The target is a eukaryotic glutaredoxin domain-containing protein.

Target sequence: MVFSKSYCPYCKATKTLLRDMNATFEVYELDKESDGSAIQDALEEISNQRTVPNVFIGQKHIGGNSDLQALKKTALPGMLQKANAL

Starting nanobody, numbered sequentially rather than by an antibody scheme: QVQLVESGGGLVQPGGSLRLSCVDSRSIDSAVLMNWYRQAPGKERELVAALILGSFPLYADSVKGRFTISRDNAKNTVYLQMRDLKPEDTAVYYCNLLRRGRTEGSPWGQGTQVTVSS

Modelled complex:
Amino acid sequence: MVFSKSYCPYCKATKTLLRDMNATFEVYELDKESDGSAIQDALEEISNQRTVPNVFIGQKHIGGNSDLQALKKTALPGMLQKANAL
Amino acid sequence: QVQLVESGGGLVQPGGSLRLSCVDSRSIDSAVLMNWYRQAPGKERELVAALILGSFPLYADSVKGRFTISRDNAKNTVYLQMRDLKPEDTAVYYCNLLRRGRTEGSPWGQGTQVTVSS
Repeated sequence: MVFSKSYCPYCKATKTLLRDMNATFEVYELDKESDGSAIQDALEEISNQRTVPNVFIGQKHIGGNSDLQALKKTALPGMLQKANAL
Repeated sequence: QVQLVESGGGLVQPGGSLRLSCVDSRSIDSAVLMNWYRQAPGKERELVAALILGSFPLYADSVKGRFTISRDNAKNTVYLQMRDLKPEDTAVYYCNLLRRGRTEGSPWGQGTQVTVSS
């Protein structure tokens, strides 16, 4: 699951990485919905991160684009397989 | 008139289980955020579980692995299954829903009291 804003370059990079890995993932574009701010408030309260992209794999909070990119050659494929995203 | 009704609370021993229910008079199909909060005496209300987009559950660290949020659209009900209850879980539990297109959640209900005591 990727919480995103449609014009964010880091959100685009996150989606591109996951797409290139052929992962199954859902995206919620917070800037496209009037409820986006309230969802960000809940995400901040639960995950301690308000910024986008805000990435979860198998309900585990991964973090932002830099956190995801750091994992791509190591843990990320295994995390995606465990979450049935591959 | 929009009203959420929480129920299922009670007195349990440590290690016990309860399932809380939150019934909405309206369909919950359009709810983008379904939350369970709790408020202990003298403390701020805190978010303990969230069901985002009806299918993506998140939990506060204090309840992770013990609480499960779920829903039943046919009954317009959101559940909080609580297991391995501890004295620190003692609080009034509230649900709140944010429907698509709204900027504020539903009005708060009366809540349901959960008391965990040996």

Every structure and every effect on binding here is computed, not measured.

## Trial 1: I52P+G101S

With I52P+G101S, predicted binding is reduced, and the starting design remains the reference. There, binder Ile52 in CDR2 rests against target Phe3 and Leu43, while Gly101 in CDR3 makes a backbone hydrogen bond to target Ser34. The variant cannot be placed reliably. Proline may distort CDR2, or serine may restrict CDR3.

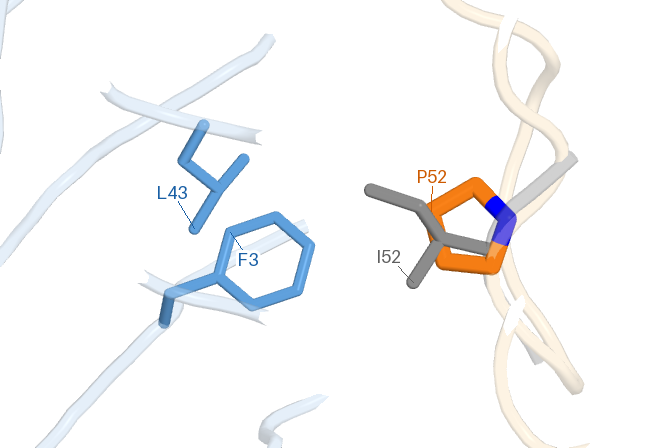
I52P laid onto the reference pose, with the old side chain gray, the new one orange, and target Phe3 and Leu43 blue. Dashes in these pictures mark polar contacts in a single prediction; some don't hold up in repeat predictions, and the text doesn't count them.

## Trial 2: I52V+Y59I

I52V+Y59I leaves predicted binding essentially unchanged and is not kept. The smaller Val52 holds on to target Phe3 and trades Leu43 for Ile39, suggesting some latitude among branched hydrophobic side chains. Binder position 59 only grazes target Ile46, whether tyrosine or isoleucine.

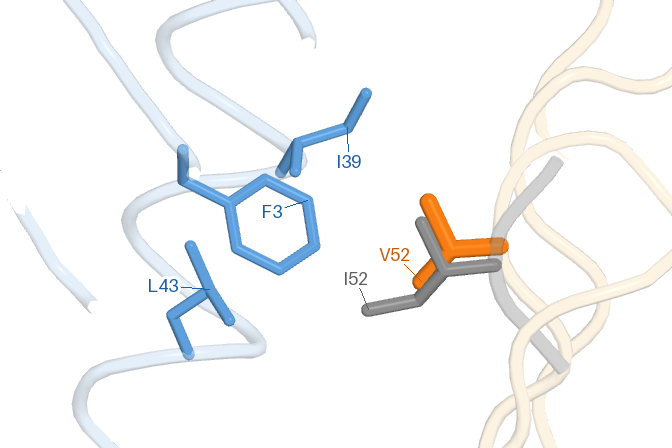
I52V with target Phe3, Ile39 and Leu43.

## Trial 3: F56L+P57N

Predicted binding is greatly improved by F56L+P57N, which becomes the reference. In CDR2, Leu56 gives up target Met1 but retains target Phe3, Phe56 and Gln59. Where binder Pro57 simply leaned on Gln59, Asn57 makes a backbone hydrogen bond to it.

Binder Ser55 and Gly101 also gain backbone hydrogen bonds, to target Gln59 and Asp35 respectively, and binder Leu53 reaches target Phe3. Replacing proline frees a backbone NH and may let the loop settle, though the two edits are not tested separately.

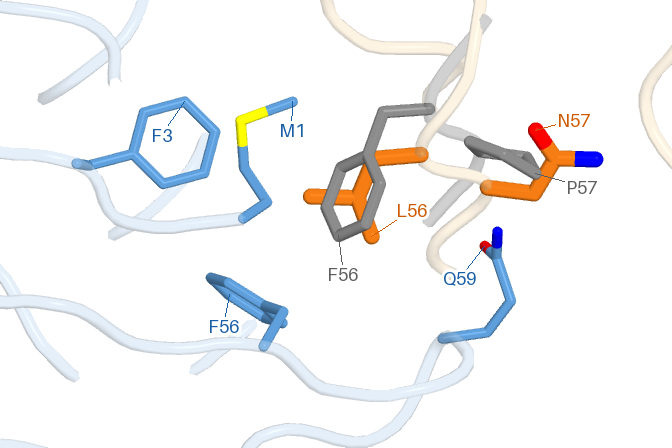
F56L+P57N with target Met1, Phe3, Phe56 and Gln59.

## Trial 4: L56Y+N57H+G101K

L56Y+N57H+G101K sharply reduces predicted binding, so the reference stands. No dependable pose emerges to explain why. All three side chains grow: tyrosine may crowd Leu56's place against target Phe3 and Phe56, while histidine and lysine could disturb the backbone bonds to target Gln59, Ser34 and Asp35.

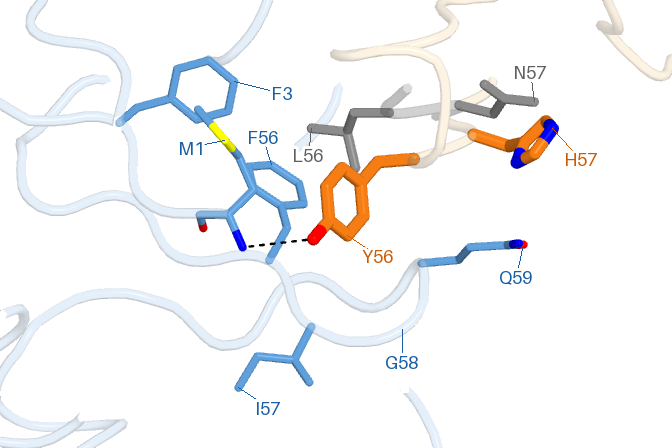
L56Y+N57H with nearby target residues, including Phe3, Phe56 and Gln59.

## Trial 5: S30D+L56F+N57P

Under S30D+L56F+N57P, predicted binding is greatly reduced, and the edits are dropped. Binder positions 56 and 57 return to their original residues and contacts, erasing the backbone bonds to target Gln59 and Asp35 gained in trial 3. Position 30 in CDR1 has no lasting contact as serine or aspartate, so the reversal is the likelier cause.

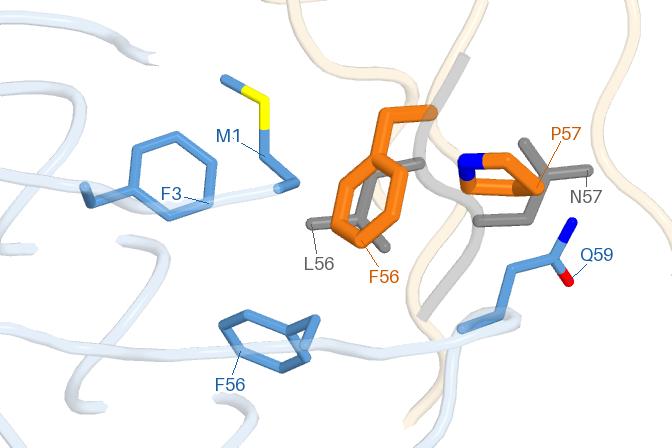
L56F+N57P with target Met1, Phe3, Phe56 and Gln59.

## Trial 6: V32T+T103S

Predicted binding is about the same with V32T+T103S, and the reference stays. In CDR1, Val32 lies against target Asp35 and Ile39, whereas the similarly shaped Thr32 brings a hydroxyl and hydrogen-bonds to Asp35. The backbone bond to that aspartate passes from binder Gly101 to Arg102, and binder Leu33 gains target Ile39. However, binder Ser103 only brushes target Ser34, where Thr103 sat snugly, so gains and losses may cancel.

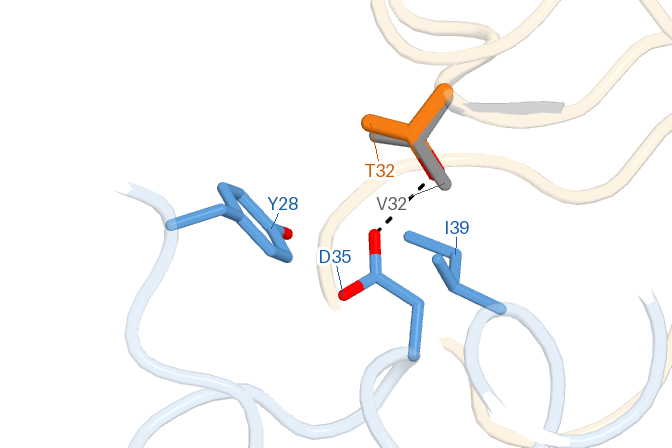
V32T with target Tyr28, Asp35 and Ile39.

## Trial 7: L53W+L56F+Y59H

L53W+L56F+Y59H reduces predicted binding by a wide margin and is discarded. In the reference, binder Leu53 touches target Met1, Phe3 and Tyr28, with binder Leu56 sharing Phe3 and Tyr59 hardly involved. Two larger rings may overfill this patch, but the variant's placement is too uncertain to show it.

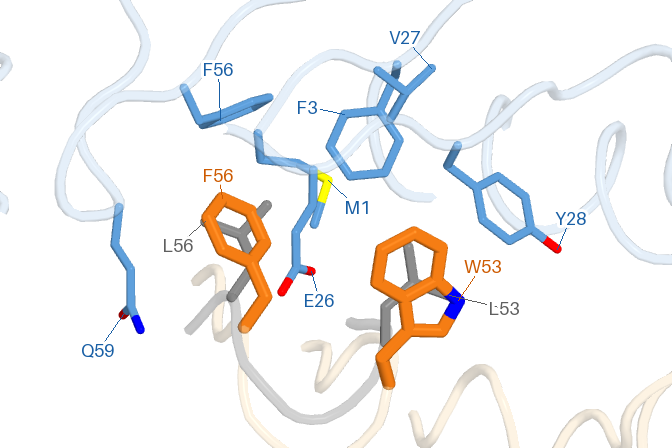
L53W+L56F with nearby target residues, including Met1, Phe3, Tyr28 and Phe56.

## Trial 8: V32T+A50V+L98V

With V32T+A50V+L98V, predicted binding is improved, and all three edits enter the reference. Val50 in CDR2 presses against target Ile46, which alanine scarcely reached. In CDR3, shortening Leu98 to valine moves its contact from target Asp35 to Ala38.

Binder Thr32 and the Arg102 backbone again hydrogen-bond to Asp35, while binder Leu33 adds target Ala38 and Ile39, and Gly101 loses its backbone bonds. Since V32T brought no net gain in trial 6, better packing by the new valines is a plausible explanation, though neither is isolated.

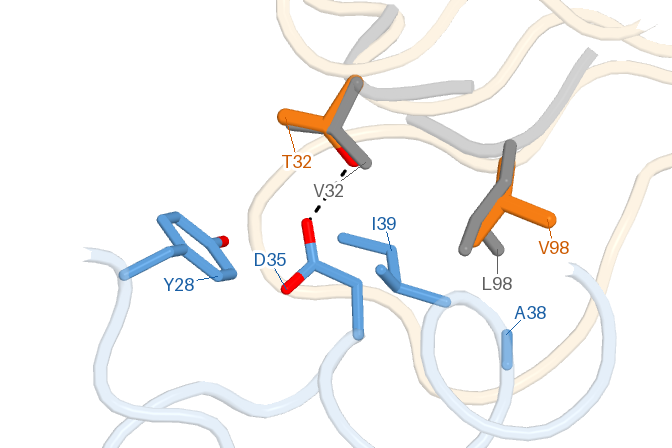
V32T+L98V with target Tyr28, Asp35, Ala38 and Ile39.

## Trial 9: L33V+N35Y+L53T

Predicted binding is strongly reduced by L33V+N35Y+L53T, so the reference holds. Binder Leu33 spans Ala38, Ile39 and Ala42 on the target helix, but Val33 reaches only Ile39. Binder Thr53 keeps target Tyr28 and loses Met1. The binder's new Tyr35 meets Ala42 more fully than asparagine did, yet Val50 comes away from target Ile46. Lost hydrophobic coverage probably outweighs the gains, which include backbone bonds to target Ser34.

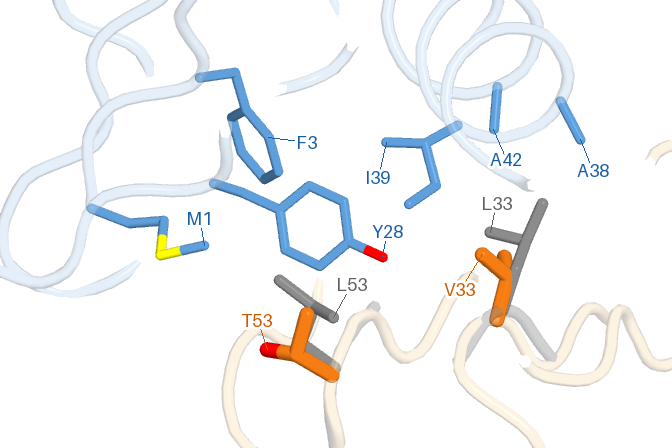
L33V+L53T with target Met1, Phe3, Tyr28, Ala38, Ile39 and Ala42.

## Trial 10: R102Q+T103S

R102Q+T103S leaves predicted binding effectively unchanged and is not carried forward. Binder Gln102 bonds to target Asp35 just as arginine did, which makes sense for a link between two backbones. Binder Ser103 again loosens the contact with target Ser34, apparently at little cost.

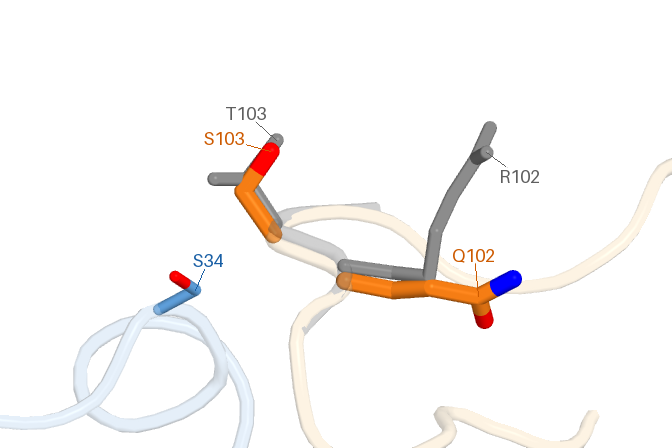
R102Q+T103S with target Ser34.

## Trial 11: M34L+E104R

After M34L+E104R, predicted binding is much the same, and the reference is retained. Neither position 34 in CDR1 nor 104 in CDR3 engages the target consistently, before or after. That may be why even a charge reversal makes so little difference.

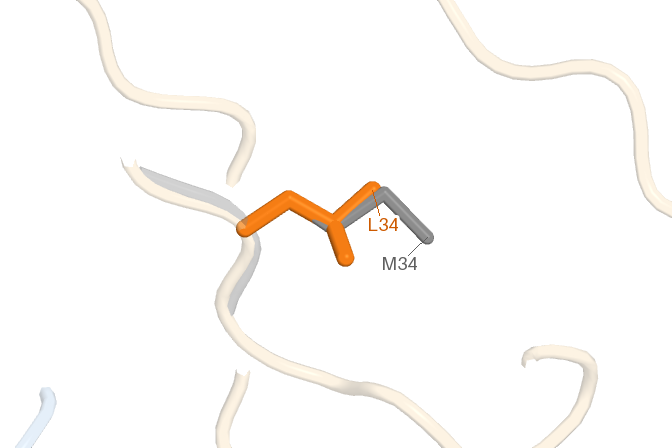
M34L, with no target residue close enough to draw.

## Trial 12: G105P+S106T

G105P+S106T improves predicted binding and gives a new reference. These CDR3 positions have no persistent target contact in either form, so direct interactions do not explain the result. Elsewhere, binder Val98 gains a contact with target Asp35. Proline and branched threonine both limit backbone freedom and may steady the loop.

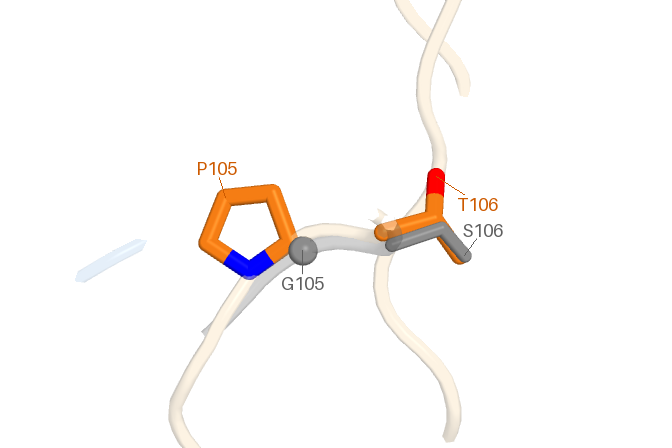
G105P+S106T, with no target residue near enough to show.

## Trial 13: I52T+N57I+Y59G

Predicted binding is heavily reduced with I52T+N57I+Y59G, and none of the edits is kept. Without a trustworthy pose, the reasons are tentative. Thr52 would put a hydroxyl where isoleucine meets target Phe3 and Leu43, Ile57 might upset the backbone bond to target Gln59, and Gly59 could loosen the binder's own structure.

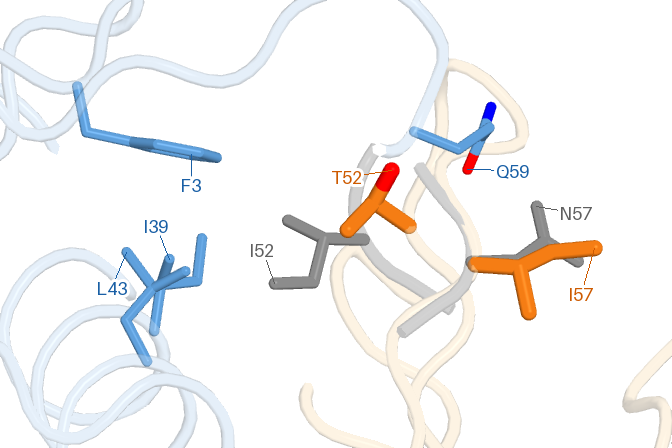
I52T+N57I laid onto the reference pose, with target Phe3, Ile39, Leu43 and Gln59.

## Trial 14: L53Y+S55L+V98I

L53Y+S55L+V98I greatly reduces predicted binding, leaving the reference in place. Binder Tyr53 keeps target Tyr28 and exchanges Met1 for Phe3 and Ile39. Binder Leu55 picks up Met1 and preserves serine's backbone bond to target Gln59. Binder Ile98, however, only skims target Asp35 and Ala38, where valine fitted closely. With several contacts gained, the size of the loss is not readily explained.

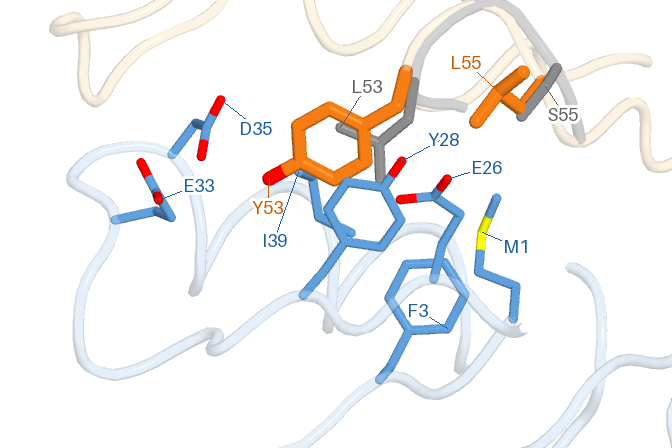
L53Y+S55L with nearby target residues, including Met1, Phe3, Tyr28 and Ile39.

## Trial 15: L58Y+V98T

With L58Y+V98T, predicted binding is sharply reduced, and the pair is set aside. Leu58 in CDR2 bridges target Ile46 and Phe56, whereas Tyr58 lies along target Ala42, Glu45 and Ile46. Binder Thr98 leaves target Asp35 and Ala38 for Tyr28. The binder's framework Leu47 also loses Ala42 and its backbone bond to Glu45, suggesting that the whole nanobody shifts.

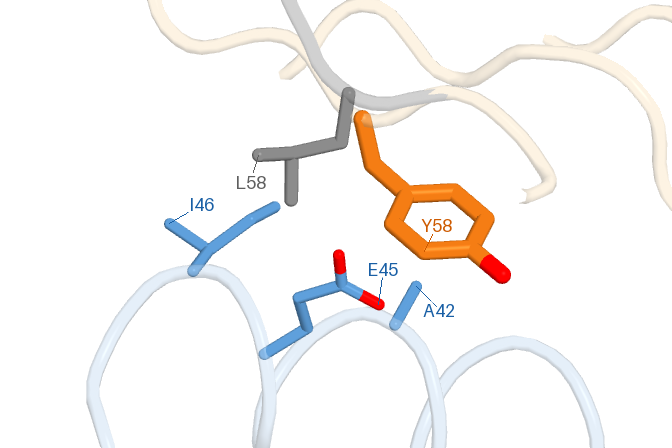
L58Y, with the old binder laid onto the new pose beside target Ala42, Glu45 and Ile46.

## Trial 16: L53A+G101D

Predicted binding is much reduced by L53A+G101D, so the reference stays. Binder Ala53 retains target Tyr28 but no longer reaches Met1. Binder Asp101, like glycine, hardly touches target Ser34, and neighboring Arg102 loses its backbone bond to target Asp35. Binder Ile52 gains target Ile39 and Arg100 forms a salt bridge with target Glu33, seemingly without compensating. Lost packing, added negative charge near an acidic stretch, or both could be responsible.

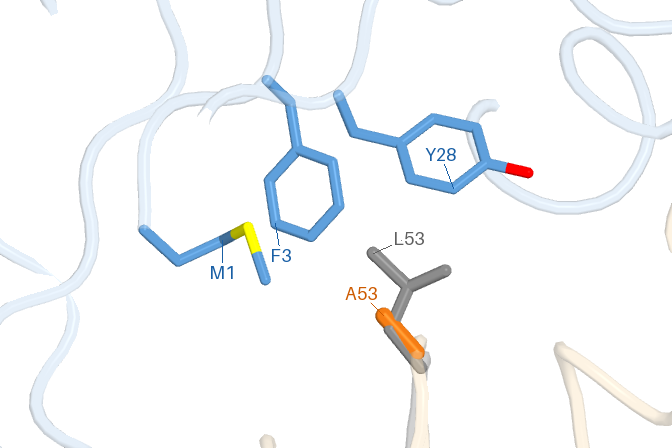
L53A with target Met1, Phe3 and Tyr28.

## What this target wants

The best design comes from trial 12 and carries V32T+A50V+F56L+P57N+L98V+G105P+S106T. Its predicted binding is greatly improved over the start, and its interface is modelled with confidence.

Final sequence: QVQLVESGGGLVQPGGSLRLSCVDSRSIDSATLMNWYRQAPGKERELVAVLILGSLNLYADSVKGRFTISRDNAKNTVYLQMRDLKPEDTAVYYCNLVRRGRTEPTPWGQGTQVTVSS

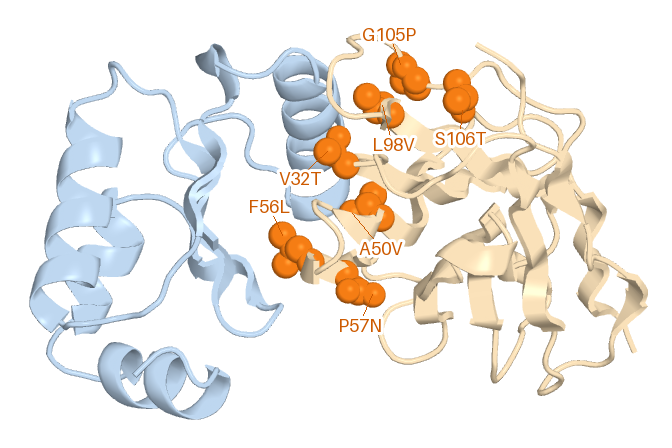
The final complex, with the target pale blue, the binder pale orange and side chains that differ from the start as orange spheres.

The predictions favor medium-sized aliphatic side chains across the interface. Binder Leu33, Leu47, Val50 and Val98 cover the target's helical surface from Asp35 to Ile46. Binder Ile52, Leu53, Leu56 and Leu58 extend that coverage over target Met1, Phe3, Tyr28 and Phe56 on the strands.

They also favor hydrogen bonds around this core: binder Ser55 and Asn57 make backbone bonds to target Gln59, Leu47 makes one to target Glu45, and Thr32 and the Arg102 backbone engage target Asp35. Leu56 with Asn57 gives the largest predicted gain, while Pro105 with Thr106 appears to help indirectly. Binder positions 34 and 102 to 104 tolerate the edits tried.

The predictions argue against restoring Pro57, putting aromatic rings at binder positions 53, 56 or 58, shortening Leu33 or Leu53, placing proline or threonine at 52, and replacing Gly101. Each of these was tried alongside other edits, so they are cautions rather than rules about single residues.